# Shaping a minibinder against a bacterial GST-domain protein

The target is a bacterial protein containing a glutathione S-transferase (GST) N-terminal domain.

Target sequence: MKLFGSYTSPYVRHCRIVLEMNRQDHQLIPVDFSASASQSPTKRVPYFEHDGVKLHDSAAIIRYLRSLAEQPFCEDPADFDLFCMVSTAMDTEINLFLLERDGLAPEQSPYLQRQRDRIESILADLNQRELPSEGPYTDGQLRLACYLSWAQFRQRLDIHQWPALQQFLASLNNQPWFANTHPALS

The site lies mainly on helices and loops near the target's C-terminus. The binder is a 68-residue miniprotein with three helices.

Starting binder sequence: SRRLTEREIEEARDRSARRLAEILEESGGYSDEQKADIVRRFRERFRAFADAKGPDMTEDALREFLDI

Co-folded model of the target and the binder:
Amino acid sequence: MKLFGSYTSPYVRHCRIVLEMNRQDHQLIPVDFSASASQSPTKRVPYFEHDGVKLHDSAAIIRYLRSLAEQPFCEDPADFDLFCMVSTAMDTEINLFLLERDGLAPEQSPYLQRQRDRIESILADLNQRELPSEGPYTDGQLRLACYLSWAQFRQRLDIHQWPALQQFLASLNNQPWFANTHPALS
Amino acid sequence: SRRLTEREIEEARDRSARRLAEILEESGGYSDEQKADIVRRFRERFRAFADAKGPDMTEDALREFLDI
């Protein structure tokens, strides 16, 4: 199995966690934006190859890895909704992060302000939920942990504003299979 | 942009490692051993990146490393 990605991507991290928890033999192939722009139609990481199967989205990759391990992927509709809602926040946050690096502040556009409001609305909703303090974790919950860890690493959120999310993230940080995939480790 | 000096590279590495340690502390849940190991491995990765860049280790290259 070949996983093409970066060590800092929260989407790639989620794929790596599934591979490592299942002890699935794989090669992580580090790629930059130039490589992803030429090697995948999505122009982003992760993308994946196994036995002639080519996949271009972390959700597709995780579903495939779970299927190989005879494990469910988001079988509970509430878990799949969580997975998708977090993926929406994560996509929105990464886009704002990259736009700000290009000198494009959210204050410059009502559309970009609405994107920031979307992230805040999602975080506020999730912070009001009962979140687990121990495993096993679902893929919706793993996606949330990957997002929160990345957003904190990139200083995109103040975790102290979100006590329930902070407690949830702390429960994963103690786990070796989560700590060993931290975006600072590449 | 100009090539960073070895002193400038090491100062940036130390500053970034201290910031990472603060972020890990704020997250909670890490053992002291986990935090020390993450910071140590980050310092090694930073040094390896700087060495691979060689004469191209500029302020822009540093910014790309810290922002990816």
């Amino acid at each position: 199995m070949k996983l093409f990605g970066s060590y800092t991507s929260p989407y790639v991290r989620h794929c790596r966690i599934v591979l490592e928890m299942n002890r699935q033999d794989h090669q992580l192939i580090p790629v930059d934006f130039s490589a992803s722009a030429s090697q995948s139609p999505t122009k982003r990481v992760p993308y994946f190859e196994h036995d002639g199967v080519k996949l271009h989205d972390s959700a597709a990759i995780i579903r495939y890895l779970r299927s190989l391990a005879e494990q469910p992927f988001c079988e509970d509709p509430a878990d799949f909704d969580l997975f998708c809602m977090v993926s929406t926040a994560m996509d929105t946050e990464i886009n704002l992060f990259l736009l700000e690096r290009d000198g494009l502040a959210p204050e410059q556009s009502p559309y970009l302000q609405r994107q920031r409001d979307r992230i805040e609305s999602i975080l506020a909703d999730l912070n009001q939920r009962e979140l687990p303090s121990e495993g096993p974790y679902t893929d919706g919950q793993l996606r949330l942990a990957c997002y929160l860890s990345w957003a904190q690493f990139r200083q995109r959120l103040d975790i102290h504003q979100w006590p329930a999310l902070q407690q949830f993230l702390a429960s994963l940080n103690n786990q070796p299979w989560f700590a060993n995939t931290h975006p600072a480790l590449s | 942009s100009r090539r960073l000096t070895e002193r400038e590279i090491e100062e940036a590495r130390d500053r970034s490692a201290r910031r990472l340690a603060e972020i890990l502390e704020e997250s909670g849940g890490y053992s002291d051993e986990q935090k020390a190991d993450i910071v140590r491995r980050f310092r090694e990765r930073f040094r390896a990146f700087a060495d691979a860049k060689g004469p191209d280790m500029t302020e822009d290259a540093l910014r790309e490393f810290l922002d990816i």

At the start, binder helix 1 lies against target Gln152, Phe153 and Gln155, and the following loop meets target Asn173. Helix 2 covers the target's tail, Ala184 to Ser186, while the end of helix 3 reaches target Arg101 and Arg154.

Structures and binding changes alike are computed, with nothing measured in the lab. Each variant is made from, and compared with, the running best, initially the starting design. Residues belong to the binder unless marked as the target's.

## 1. R19S+G29L

R19S+G29L is predicted to be severely damaging. In the running best, Arg19 of helix 1 hydrogen-bonds to target Gln155, and loop residue Gly29 just grazes target Ala170, Asn173 and Asn174. The variant cannot be placed reliably on the target. Leucine may fit poorly in a loop built around glycine, but the two substitutions cannot be separated here.

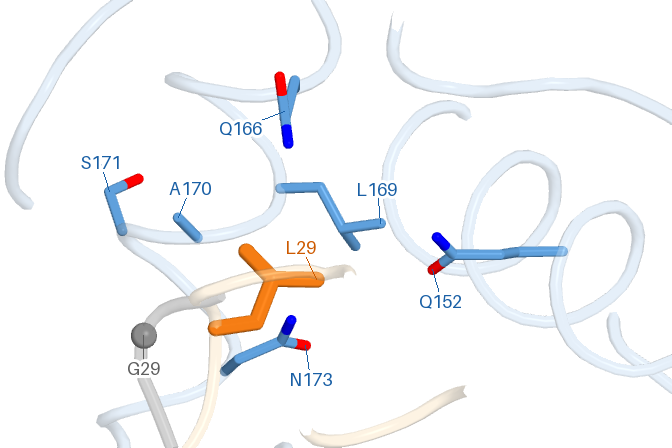
G29L, with the variant laid onto the earlier pose, shows the old residue in gray, the new in orange, and target residues including Leu169, Ala170 and Asn173 in blue. Dashes in these pictures mark polar contacts in a single prediction; the text follows the consensus of the predictions, so the two can differ.

## 2. Y30H+D67V

Y30H+D67V is predicted to be tolerated, leaving the running best unchanged. Loop residue Tyr30 hydrogen-bonds to target Asn173 and rests against it and target Ala179; histidine keeps only the packing with the asparagine. In helix 3, Val67 trades a salt bridge to target Arg101 and a backbone hydrogen bond to target Arg154 for nonpolar contact with target Phe97. The lost bonds may be dispensable, or offset by new packing, some of it from helix 2.

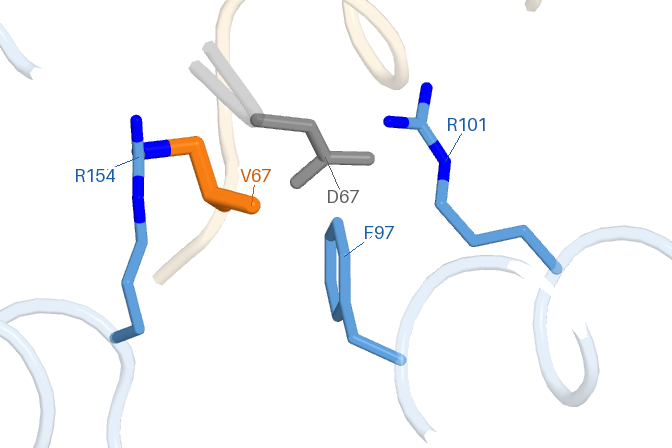
D67V is shown beside target Phe97, Arg101 and Arg154.

## 3. L20H+Y30H+R41L

With L20H+Y30H+R41L, predicted affinity decreases sharply, and no dependable bound structure emerges. Leu20 of helix 1 normally sits against target Phe153 and Ala184, and Arg41 of helix 2 against target Leu185. Since His30 appears in a tolerated variant, suspicion falls on the other two substitutions. A polar histidine could be a poor match for the nonpolar patch under position 20.

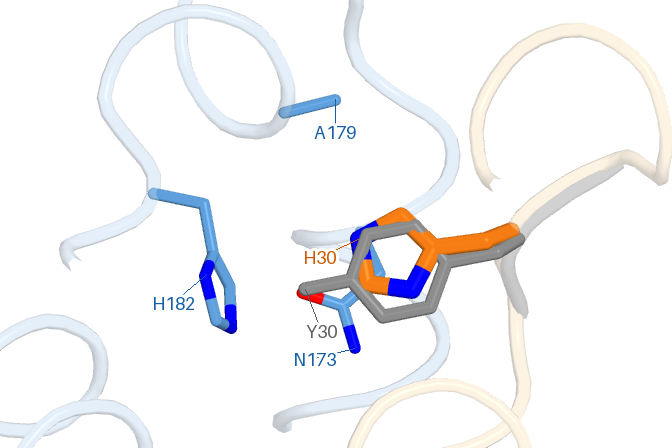
Y30H appears with target Asn173, Ala179 and His182.

## 4. Y30T

Y30T alone is far inferior by the score. Its placement is too uncertain to read new contacts. Threonine is short and branches close to the backbone, so it probably cannot span target Asn173 and Ala179 as the flat tyrosine ring does.

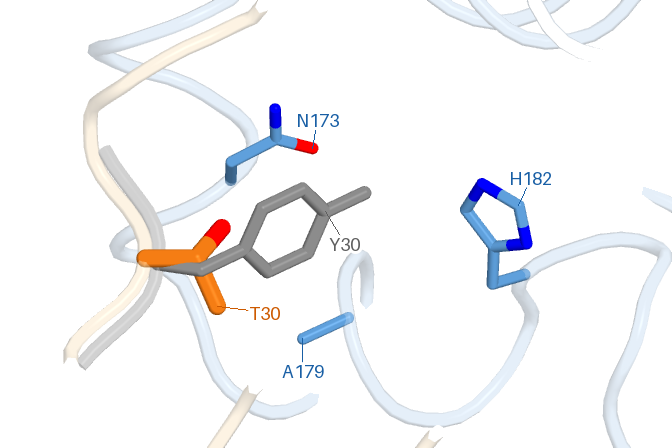
Y30T is drawn near target Asn173, Ala179 and His182.

## 5. Q34M

Q34M is predicted to bind more tightly and becomes the running best. Gln34, in helix 2, only brushes the target, whereas methionine settles against target Pro176 and Ala179. A flexible, nonpolar side chain plausibly suits these small hydrophobic residues better than an amide. Elsewhere, Asp67 gains contact with target Phe97.

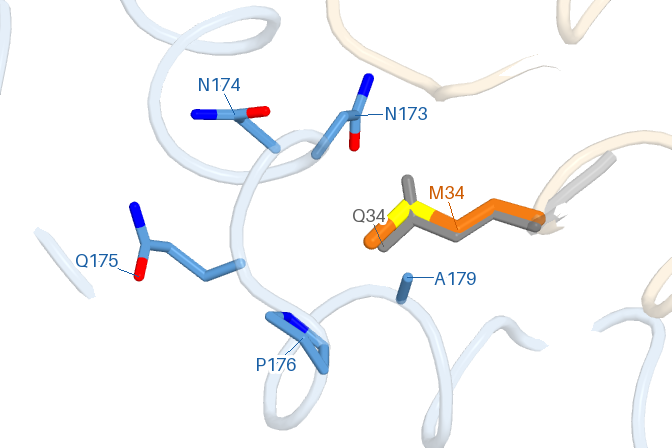
Q34M faces target residues including Asn174, Pro176 and Ala179.

## 6. I23L

I23L leaves predicted affinity about the same and is not kept. Both isomers contact target Gln152 and Phe153 from helix 1. Leucine adds packing with target Gln155 and a backbone hydrogen bond to target Gln152, while Ser27 switches its hydrogen bond from target Gln152 to target Asn173. Extra contacts need not mean a better design.

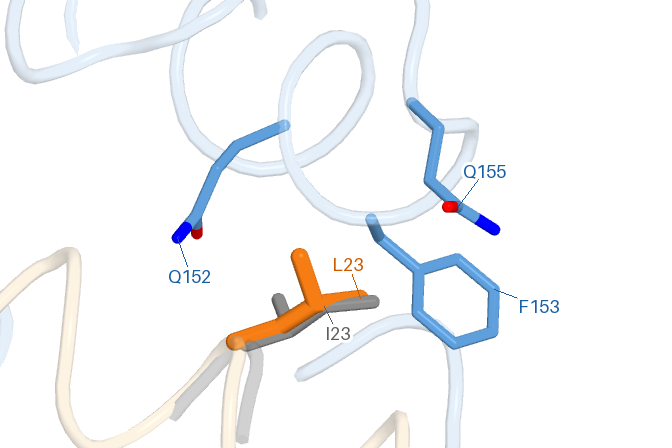
I23L is shown against target Gln152, Phe153 and Gln155.

## 7. Y30L+M34W+D67W

Y30L+M34W+D67W is strongly disfavored by the calculation. Leu30 retains tyrosine's packing partners but loses the hydrogen bond to target Asn173. Trp34 keeps methionine's contacts and extends to target Asn180. Trp67 still touches target Phe97 but gives up target Arg101 and Arg154. Variant 2 tolerates similar polar losses, so the missing ring at position 30 or the bulk of the tryptophans may matter more.

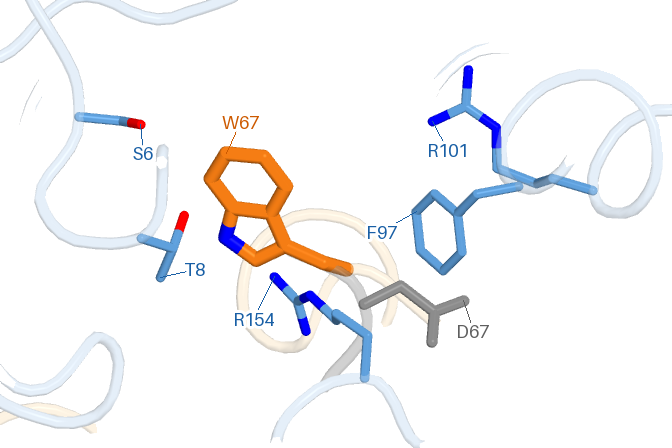
D67W appears among target residues including Phe97, Arg101 and Arg154.

## 8. L20Y+E26S

L20Y+E26S, both in helix 1, is predicted to bind more weakly. Tyr20 still meets target Phe153 and Ala184, while Ser26 loses the backbone hydrogen bond to target Gln166. Other losses include the contact of Phe42 with target Ala184 and the bond from Arg19 to target Gln155. The larger ring may displace its neighbors, although its effect is not isolated.

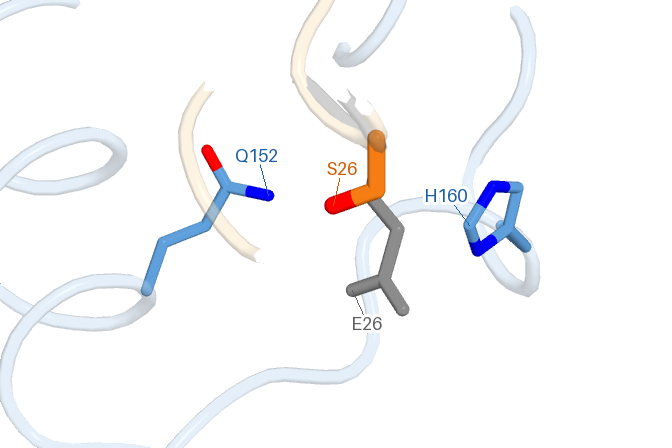
E26S is drawn with target Gln152 and His160.

## 9. G29V

Predicted affinity decreases greatly with G29V. Where glycine hardly meets the target, valine contacts target Gln166, Leu169 and Ala170 and makes a backbone hydrogen bond to target Asn173. Yet helix 1 contacts rearrange, with Ile23 leaving target Gln152 and Leu24 leaving target His182. Glycine's small size and backbone freedom probably let the loop and helix seat together.

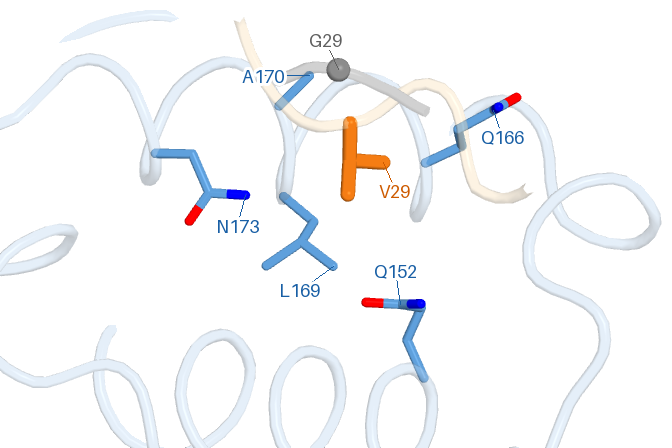
G29V, with the old binder laid onto the new pose, is shown near target Gln166, Leu169, Ala170 and Asn173.

## 10. I23L+I68Q

I23L+I68Q is superior by the score, and both substitutions join the running best. Leu23 repeats its contacts from variant 6. At the binder's C-terminus, Gln68 makes the same backbone hydrogen bonds to target Thr8 and Arg154 as isoleucine. Because I23L alone is neutral, the gain points to I68Q or to the pairing, but the contacts do not explain it.

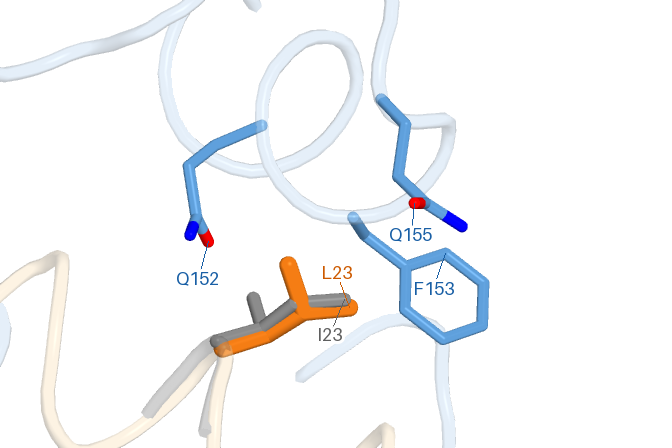
I23L sits beside target Gln152, Phe153 and Gln155.

## 11. E26Y+G29N

E26Y+G29N is predicted to be highly damaging and yields no trustworthy binding arrangement. It puts a large ring at position 26, whose backbone normally bonds to target Gln166, and again replaces the loop glycine. Given G29V, losing glycine is a plausible cause, though tyrosine may contribute.

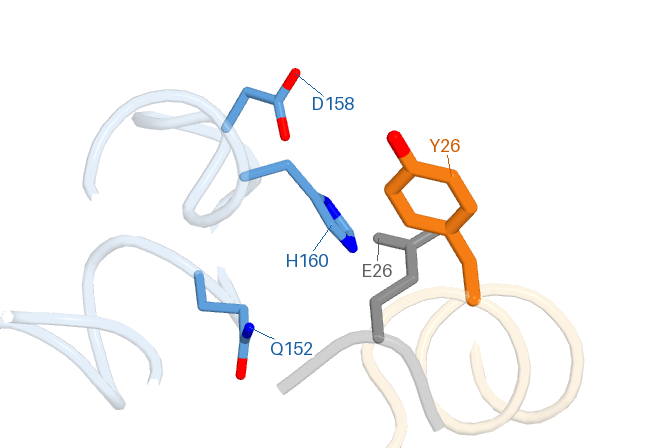
E26Y is shown with target Gln152, Asp158 and His160.

## 12. S27M+I38V+R41Q

S27M+I38V+R41Q is much inferior by the score, and its position on the target is unresolved. In the running best, Ser27 of helix 1 hydrogen-bonds to target Asn173. Ile38 and Arg41 of helix 2 both touch target Leu185, and the arginine also bonds to target Asn180. Methionine may crowd the first site, while the shorter side chains may loosen the second.

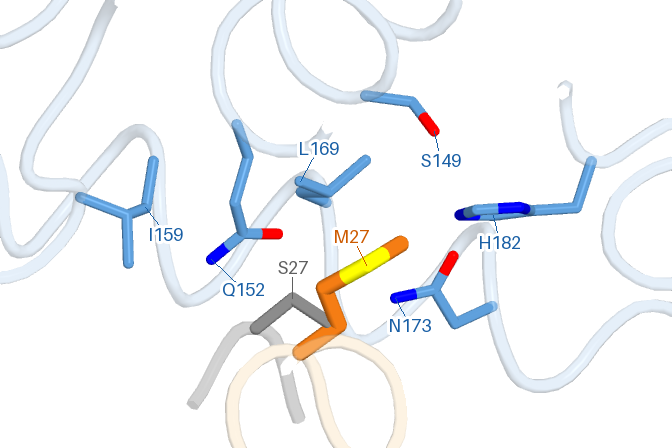
S27M appears among target residues including Gln152, Ile159, Leu169 and Asn173.

## 13. L20Y+M34N

L20Y+M34N is predicted to bind far more weakly. Tyr20 keeps leucine's partners, but Asn34 loses methionine's contact with target Pro176, and Arg45 no longer bonds to the backbone of target Ala184. A short amide likely undoes the benefit of Q34M, perhaps compounded by extra bulk at position 20.

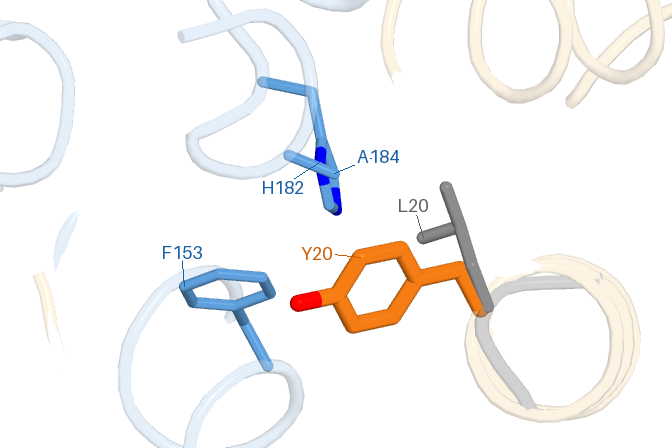
L20Y is drawn against target Phe153, His182 and Ala184.

## 14. R19E+S27A+R45K

Predicted affinity increases with R19E+S27A+R45K, making it the running best. Glu19 gives up the bond to target Gln155 and has no stable contact. Ala27 exchanges a hydrogen bond to target Asn173 for packing against target Gln152. In helix 2, Lys45 keeps the bond to the backbone of target Ala184 and still touches target Ser186, though without bonding to it. Met34 also gains target Asn174. A snug fit for alanine is one possible explanation, but no single substitution can take the credit.

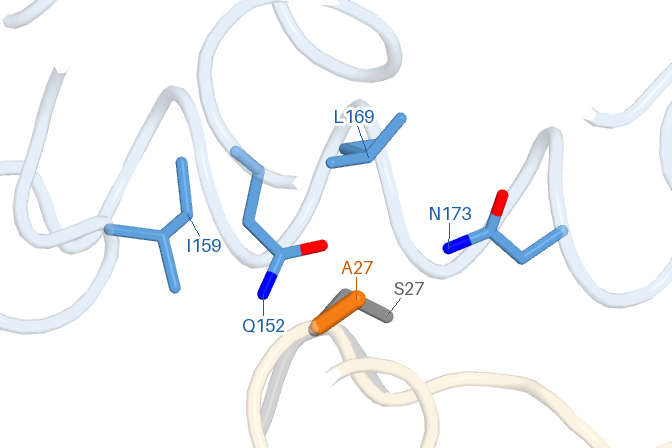
S27A is shown near target Gln152, Ile159, Leu169 and Asn173.

## 15. E26D

E26D is predicted to be tolerated but is not carried forward. The shorter acid loses the backbone hydrogen bond to target Gln166 and only skims the surface. The salt bridge between Asp67 and target Arg101 also disappears, suggesting that neither interaction is essential.

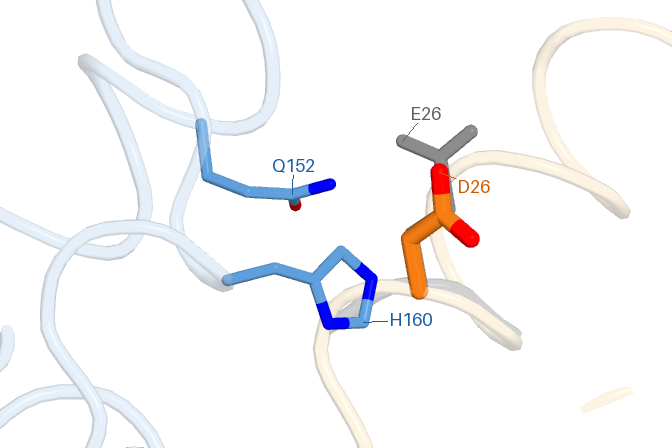
E26D appears beside target Gln152 and His160.

## 16. R41K+K45E

R41K+K45E is disfavored by the calculation. Lys41 stays against target Leu185 but lacks arginine's hydrogen bond to target Asn180. Glu45 gains contacts with target Leu185 and Ser186 while losing the bond to the backbone of target Ala184. Unlike lysine or arginine, a carboxylate cannot donate a hydrogen bond to a backbone carbonyl, which may explain part of the decline.

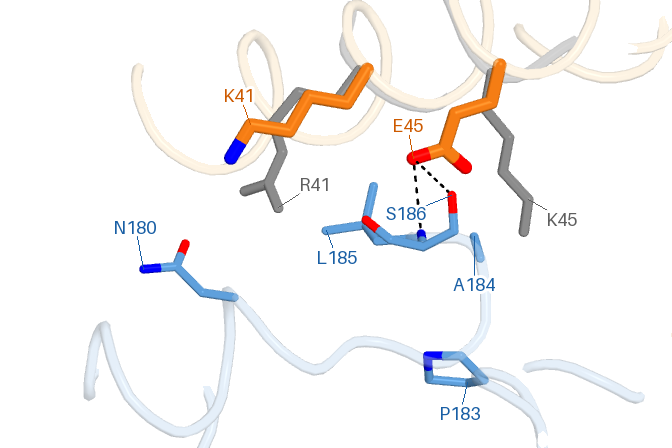
R41K+K45E is shown along target Asn180 and Pro183 to Ser186.

## What this target wants from a binder

The overall best is variant 14, which carries R19E+I23L+S27A+Q34M+R45K+I68Q. It is predicted to bind much more tightly than the start, with a confidently modelled interface.

Final binder sequence: SRRLTEREIEEARDRSARELAELLEEAGGYSDEMKADIVRRFREKFRAFADAKGPDMTEDALREFLDQ

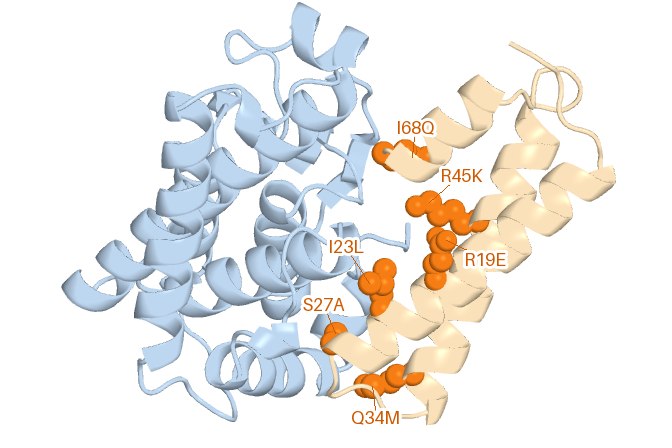
The final complex shows the target in pale blue and the binder in pale orange, with side chains that differ from the start as orange spheres.

The predictions favor moderately sized nonpolar side chains at the center of the interface: Leu20 and leucine or isoleucine at position 23 against target Phe153, and Met34 against target Pro176. Near target Asn173, they favor a small residue at position 27, glycine at 29 and a flat ring at 30, with tyrosine the best supported.

Along the target's tail, the favored design packs Leu24, Ile38, Arg41 and Phe42 against target His182, Ala184 and Leu185, and keeps a long hydrogen-bond donor at position 45. The binder's C-terminus holds target Arg154 through backbone bonds and accommodates a polar glutamine at position 68.

The clearest things to avoid, according to the predictions, are valine at position 29 and threonine at 30. Evidence from combined substitutions also argues against other replacements of Gly29, rings at 20, bulk at 27, a short amide at 34, replacing Arg41, and an acid at 45. Throughout, the calculation appears to reward how well a side chain fits more than how many contacts it adds.